# Side-chain substitutions in a minibinder against Neisseria TlpA

The target was the thiol:disulfide interchange protein TlpA from Neisseria. Its binding site comprised a largely hydrophobic N-terminal helical stretch and neighbouring loops of the main domain. The 65-residue binder laid two helices along the former and a connecting loop across the latter.

Target sequence: MQKKKWYSWLKEGLKLLVFILLISISLDWWRKPKEPENFAQQALLTLSQHDITLAEFSQDHVAVLYFWGSWCGICKHTSPTVEKLRANGIPVLSVALSSGSDEEVRQYLHQHNLQFDTVSDPQGLLAKQWQIAVTPTIVLLKNGKILHSTSGISSYWGLRTRIGLFNLVY

Starting binder: RRRIRRRIMIILQIIVGIAQINQVQYYDPDDDDDGKVRRRAIAEIRIVLLFALIMTLLTYYDDDD

Computed backbone of the complex, before any changes:
């Protein structure tokens, strides 16, 4: 009796897990940013005055492109995870969407102990080019090519595993 | 009863799906049309409902075992 009841609930639990995974994959696909033409060669100026391209930034290594905003409450949970990736040697470039002046963005980064290099997009021009519909959005790229994107709360080890796999495969 | 368990699982699927939708903040760089954000949210809800329907149909088929 208990064995059949327990097995029945295990089957329902497995079905719910499958549902969660399918929804997660489908929403990431639906939310996927659309890269602009020649995005890898577009010169970007960071708040630390580095003039870089995404091709240079992601040369021979998986790198992280992180879209966020100071108005985004959920980004408070994802930004520390992205900072931990940076602190552990993964190249990170962030884009602060509609987050005010350069100084306001610098103050936010300092207040939240975030050291990843940041491109400020106060008017949302980069967001329009990339068709960013939600934040937080994380894009993994290598050699100027997009490998993966995900939106929402992400775990450090979940992201680290995906980065390691993509470095191995690509 | 099997029927009650299935209703509980459907409700849980919808709750979990809505929670996954709420893990993001919708963004419109033009900031001039609340309709775009609403249409986006409705589209994501439709995705959740579609998968909930699919899972319900799959469980119906599997219940013959």
């Amino acid at each position: 009796m208990q064995k059949k009841k327990w097995y029945s609930w295990l089957k329902e639990g497995l079905k719910l897990l499958v549902f969660i995974l399918l929804i997660s994959i489908s929403l990431d696909w639906w939310r996927k940013p659309k890269e602009p033409e020649n995005f890898a060669q577009q010169a970007l100026l960071t708040l630390s005055q580095h003039d870089i391209t995404l091709a240079e930034f992601s040369q021979d290594h998986v790198a992280v492109l992180y879209f966020w905003g100071s108005w985004c409450g959920i980004c408070k949970h994802t930004s520390p995870t992205v900072e931990k990736l940076r602190a552990n040697g993964i190249p990170v470039l962030s884009v602060a969407l509609s987050s005010g002046s350069d100084e306001e963005v610098r103050q936010y980064l300092h207040q939240h102990n975030l050291q990843f290099d940041t491109v400020s997009d106060p008017q949302g021009l980069l967001a329009k080019q990339w068709q960013i519909a939600v934040t937080p959005t994380i894009v993994l790229l290598k050699n100027g090519k997009i490998l993966h994107s995900t939106s929402g709360i992400s775990s450090y080890w979940g992201l680290r595993t995906r980065i390691g796999l993509f470095n191995l495969v690509y | 009863r099997r029927r009650i368990r299935r209703r509980i699982m459907i409700i849980l699927q919808i709750i979990v799906g809505i929670a996954q939708i709420n893990q993001v903040q919708y963004y419109d760089p033009d900031d001039d049309d609340d309709g775009k954000v609403r249409r986006r949210a409705i589209a994501e809800i439709r995705i959740v409902l579609l998968f909930a329907l699919i899972m319900t149909l799959l469980t119906y088929y599997d219940d013959d075992d």

All structures and outcomes described here were computed, and none was measured in the laboratory. Each step made substitutions in the baseline, the best design up to that point.

## Step 1: V16I

V16I was predicted to be neutral for binding. Valine and isoleucine at this position in the binder's first helix both rested against target I20, so the extra methylene found no new partner. The substitution was not retained.

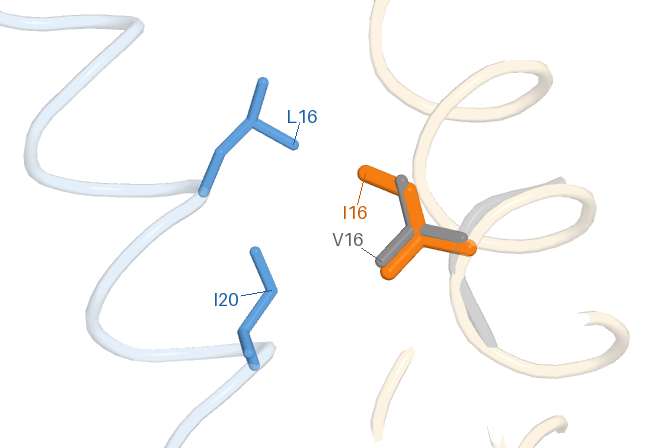
V16I beside target L16 and I20, with the old side chain gray, the new one orange and target residues blue. Only one of the repeated predictions is pictured each time, with dashes for its possible hydrogen bonds; only those that persist from model to model count as bonds in the text.

## Step 2: E44N

E44N brought a large loss of predicted affinity. In the second helix, binder E44 had lain against target L27, W30 and R31 and formed a salt bridge with R31. The variant could not be placed reliably on the target. Asparagine is shorter and uncharged, so it probably gave up both reach and electrostatic attraction.

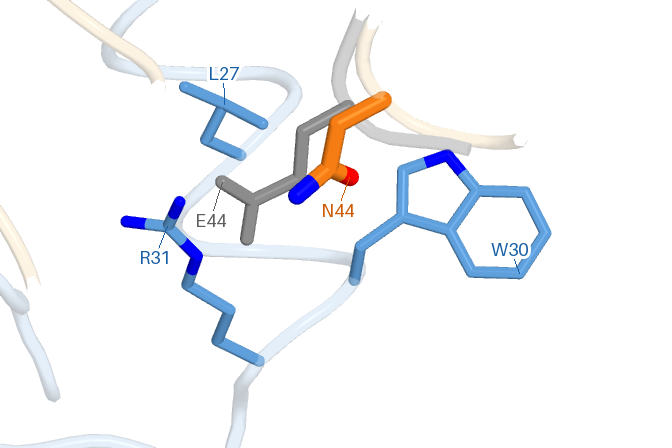
E44N with target L27, W30 and R31.

## Step 3: Y27F

With Y27F, the modelled complex was likely looser than the baseline's. Y27, in the binder's loop, had nestled among target W71, L97, S98 and A127, hydrogen-bonding to S98 and pairing its backbone with that of A133. No dependable binding mode emerged for phenylalanine. Because only the hydroxyl was removed, the bond to S98 probably helped anchor the loop.

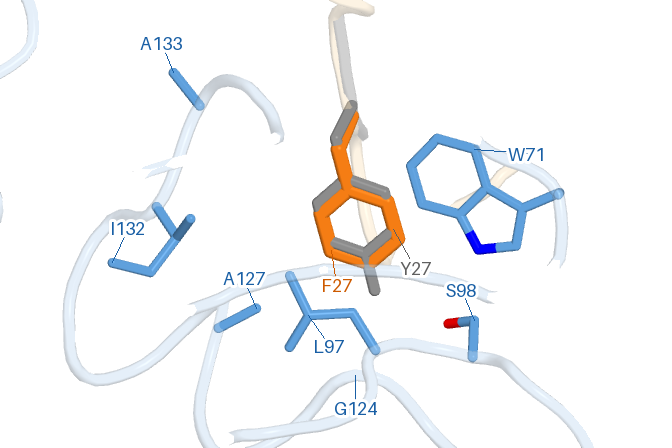
Y27F amid target W71, L97, S98, A127 and A133.

## Step 4: I47S

The I47S variant lost to the baseline on predicted affinity. Binder I47, in the second helix, had covered target L27 and W30, and the variant's placement was uncertain. A small, polar serine would presumably leave that hydrophobic surface poorly filled.

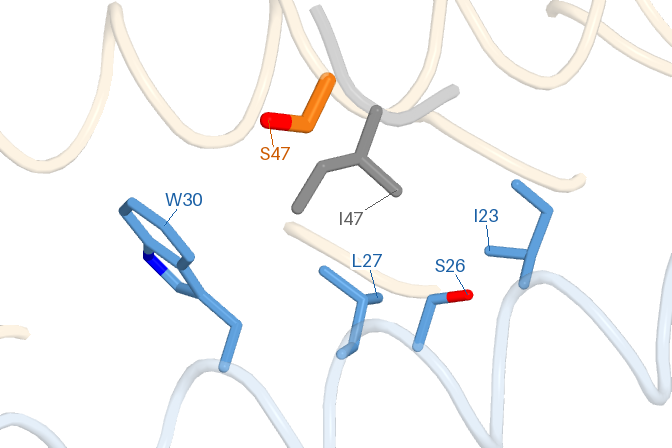
I47S near target I23, S26, L27 and W30.

## Step 5: Q13E/G17K/N22D/E44Q

Together, Q13E/G17K/N22D/E44Q were predicted to be strongly detrimental to binding. In the first helix, Q13 had rested on target F19, while G17 and N22 only grazed target F19 and I74, respectively. The variant introduced charges at these positions, neutralised the partner of target R31, and yielded no trustworthy complex. Losing that salt bridge would agree with step 2, but no individual substitution could be blamed.

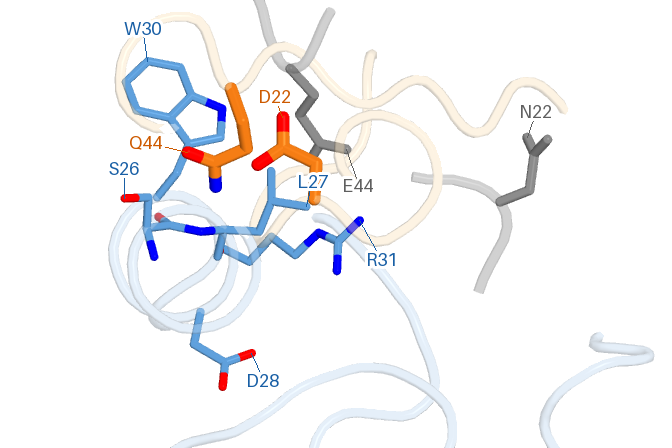
E44Q and N22D, with the variant laid onto the earlier design's pose, and target L27, D28, W30 and R31.

## Step 6: Y26N/Y27F/R40F/F51L

Y26N/Y27F/R40F/F51L gave a steep drop in predicted affinity, with no reliable pose. Binder Y26 had contacted target V134, R40 had touched W30 and A133 and hydrogen-bonded to the W30 backbone, and F51 had spanned F19, L22, I23 and S26. Y27F had already been unfavourable alone. The larger loss suggested further costs among the other substitutions, which could not be separated.

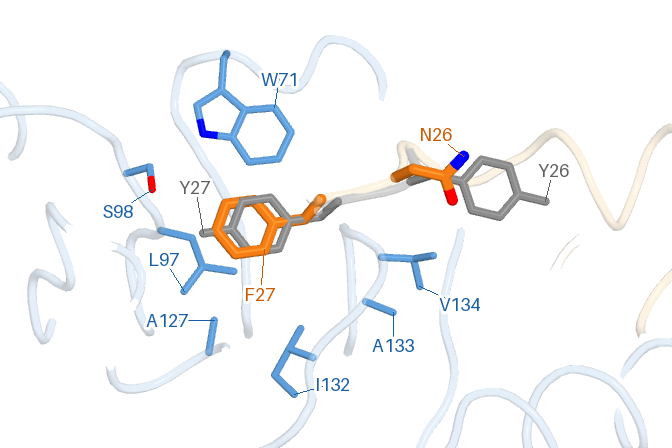
Y27F and Y26N with target W71, S98, A133 and V134.

## Step 7: F51H

The complex bearing F51H was predicted to be tighter, and this variant became the baseline. In the second helix, histidine preserved the phenylalanine's packing against target F19, L22 and I23, while turning the contact with S26 into a hydrogen bond. A flat ring with polar nitrogens appeared to suit a hydrophobic patch bordered by a hydroxyl.

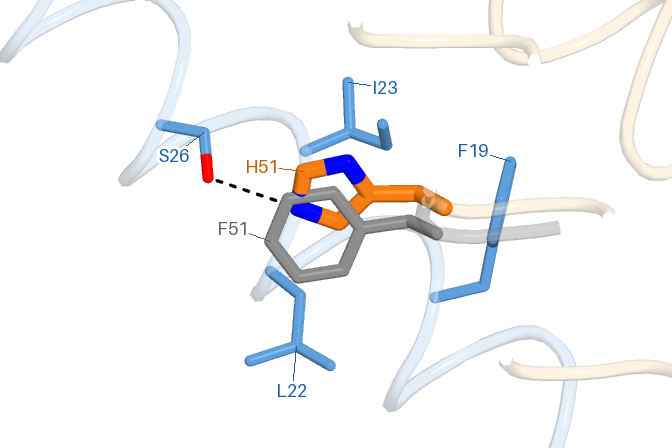
F51H against target F19, L22, I23 and S26.

## Step 8: Q20F

Q20F beat the baseline on predicted affinity and was carried forward. Binder Q20, in the first helix, had touched target I23 and hydrogen-bonded to S24 and the backbone of I20. Phenylalanine gave up those bonds but spread across target I20, I23, S24 and L27, and its backbone bonded to R31. Nearby, binder V16 gained contact with target F19. Covering this mostly nonpolar face was apparently worth more than the amide's hydrogen bonds.

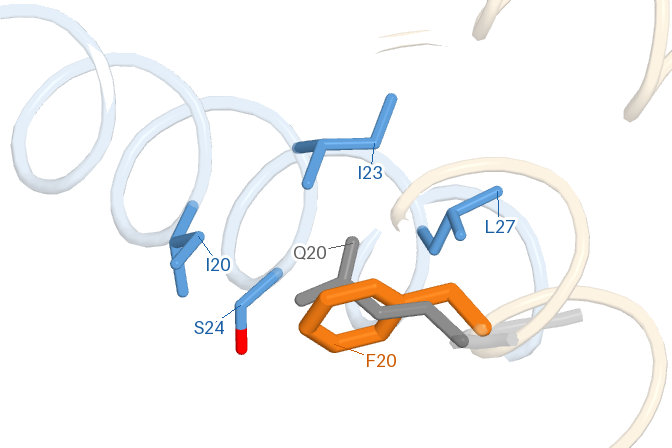
Q20F with target I20, I23, S24 and L27.

## Step 9: A52Y

A52Y was predicted to weaken binding. Like the alanine it replaced in the second helix, tyrosine only brushed target F19. Elsewhere, binder Q23 lost target I153, while binder L12 and R40 gained contacts with target L16 and W30, respectively. These mixed shifts did not explain the loss.

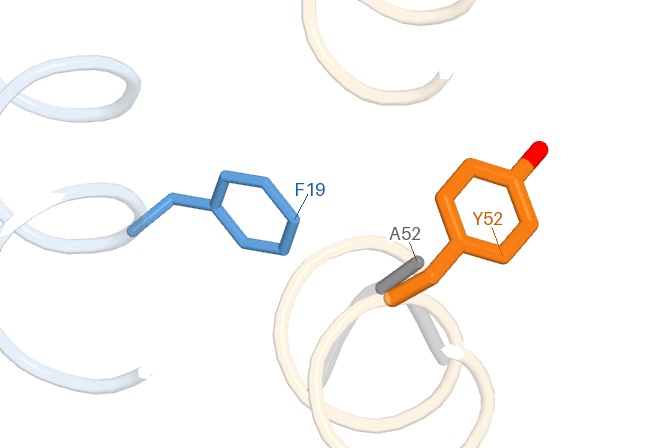
A52Y beside target F19.

## Step 10: M55F

M55F left predicted affinity about level, and methionine was kept. Binder M55, late in the second helix, lay against target K15, V18 and F19. Phenylalanine also reached L22, but binder V48 lost contact with target I23, possibly offsetting the wider coverage.

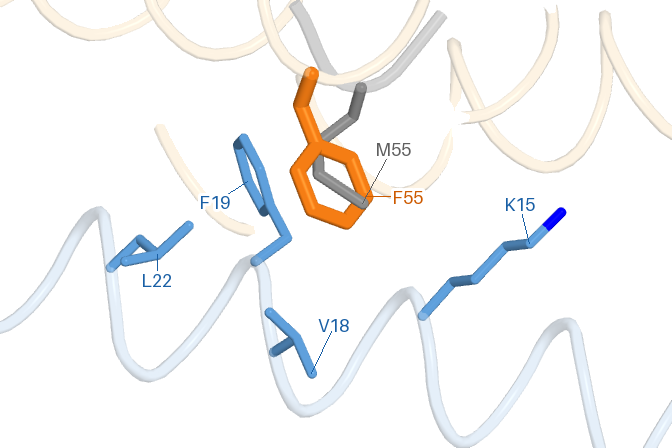
M55F with target K15, V18, F19 and L22.

## Step 11: Q13R

With Q13R, the modelled complex was likely no different in strength, and the baseline stood. Both side chains leaned on target F19, presumably through their methylene groups. The added positive charge formed no salt bridge, despite the nearby target E12.

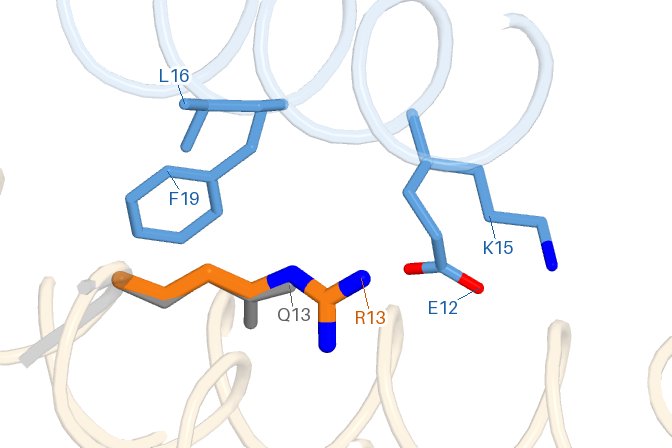
Q13R near target E12, K15, L16 and F19.

## Step 12: V16I/R40Q/A43G/T59D

V16I/R40Q/A43G/T59D won on predicted affinity, and the whole set entered the baseline. Binder I16 touched target L16, F19 and I20, where valine had by then touched only F19. At the start of the second helix, Q40 retained the arginine's contact with target A133, added packing on W30 and bonded to that tryptophan through its own backbone. G43 largely gave up the alanine's contact with W30.

Further along, T59 had scarcely reached target K15, whereas D59 formed a salt bridge with it, albeit near the like-charged E12. Binder R5 meanwhile lost its salt bridge to E12. The gain could not be assigned to one substitution; V16I alone had been neutral, though in an earlier background.

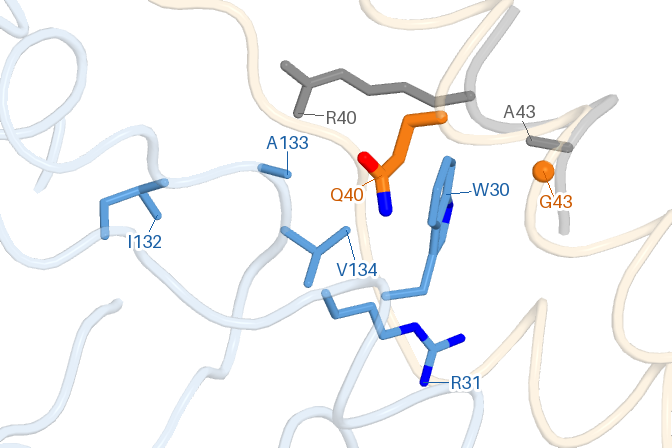
R40Q and A43G with target W30, R31, A133 and V134.

## Step 13: Q13V/Q25L/Q40F/I47L

Applied together, Q13V/Q25L/Q40F/I47L were predicted to harm binding severely, leaving no credible pose. In the binder's loop, Q25 had lain against target C72 and I74, its backbone paired with that of T135. Binder Q13 had contacted target F19, Q40 had met W30 and A133, and I47 had covered S26, L27 and W30. Greater overall hydrophobicity evidently did not ensure a fit, although the responsible substitutions remained unresolved.

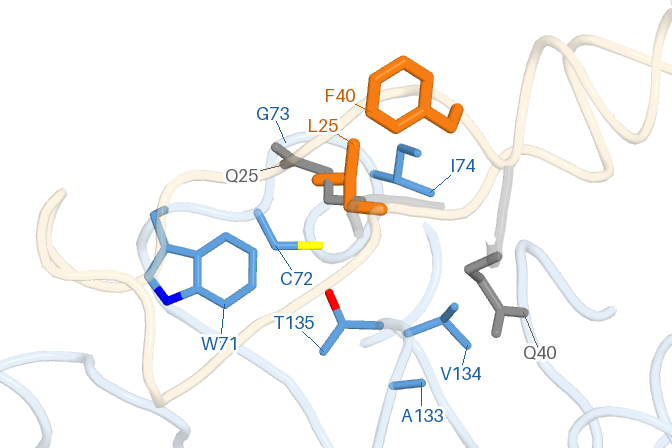
Q25L and Q40F with target C72, I74, A133 and T135.

## Step 14: R7I

R7I resulted in parity of predicted affinity and was not adopted. Neither residue at this early position in the first helix made lasting contact with the target, which probably explained why even removing a charge mattered little.

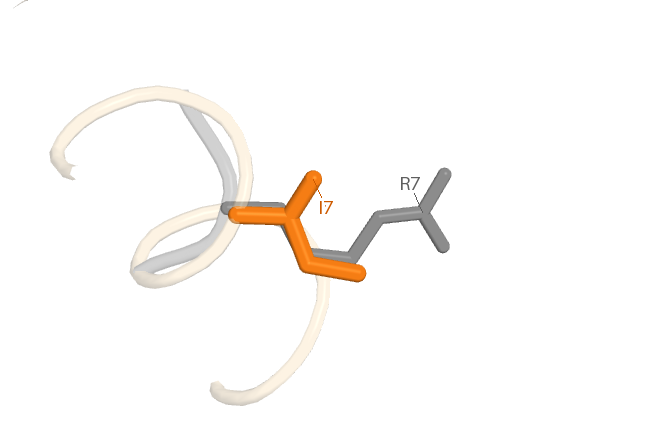
R7I, with no target residue close enough to be drawn.

## Step 15: G43Y

The complex carrying G43Y was predicted to be looser than the baseline's. Tyrosine packed against target W30, which glycine had hardly touched. However, binder Q40 lost its backbone hydrogen bond to W30 and binder I47 lost target S26. The bulky ring may have displaced its neighbours, at a cost that restored contacts elsewhere, including binder R5's salt bridge to target E12, did not repay.

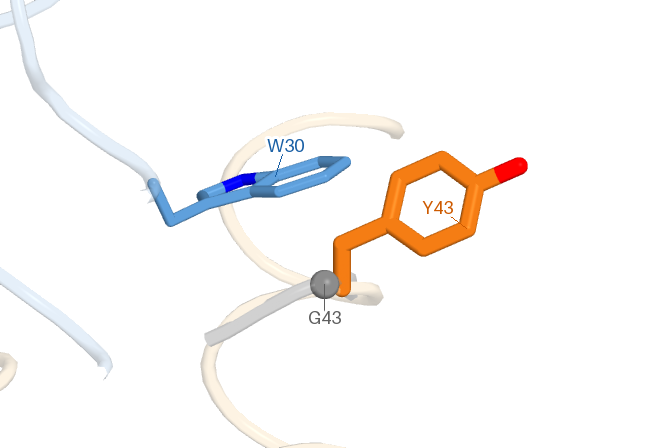
G43Y beside target W30.

## Step 16: D62E

D62E tied with the baseline on predicted affinity and was not kept. Near the binder's C-terminus, aspartate formed a salt bridge with target K11, and the longer glutamate reached K15 as well. The extra pairing may have added little because it was exposed to water and binder D59 already engaged K15.

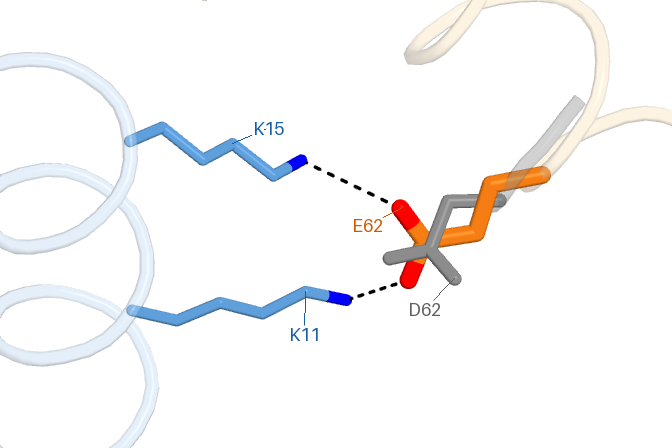
D62E with target K11 and K15.

## The resulting design

The best design was that of step 12, carrying V16I/Q20F/R40Q/A43G/F51H/T59D. It had a confidently modelled interface and was predicted to bind far better than the starting binder.

Final binder: RRRIRRRIMIILQIIIGIAFINQVQYYDPDDDDDGKVRRQAIGEIRIVLLHALIMTLLDYYDDDD

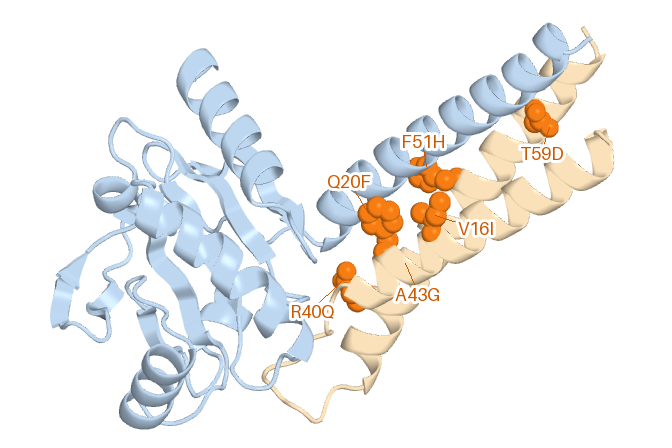
The whole final complex, with the target pale blue, the binder pale orange and side chains that differ from the start as orange spheres.

## What the target wants from a binder

The predictions favoured close hydrophobic packing along the target's helical stretch, with well-placed polar partners. Single substitutions supported an aromatic ring at binder position 20 over target I20, I23 and L27, and a nonpolar side chain such as isoleucine at 47 against L27 and W30. They also supported glutamate at 44 opposite target R31, histidine at 51 to bond with S26, and tyrosine at 27 to reach S98. In the models, the binder's loop was further held by backbone pairing with target A133 and T135.

Isoleucine at binder position 16, glutamine at 40, glycine at 43 and aspartate at 59 were favoured only as a group. Positions 7, 13, 55 and 62 tolerated the single substitutions tested, without predicted benefit. The predictions argued against removing the hydroxyl at 27, placing a short neutral residue at 44 or a small polar one at 47, and introducing a bulky tyrosine at 43 or 52.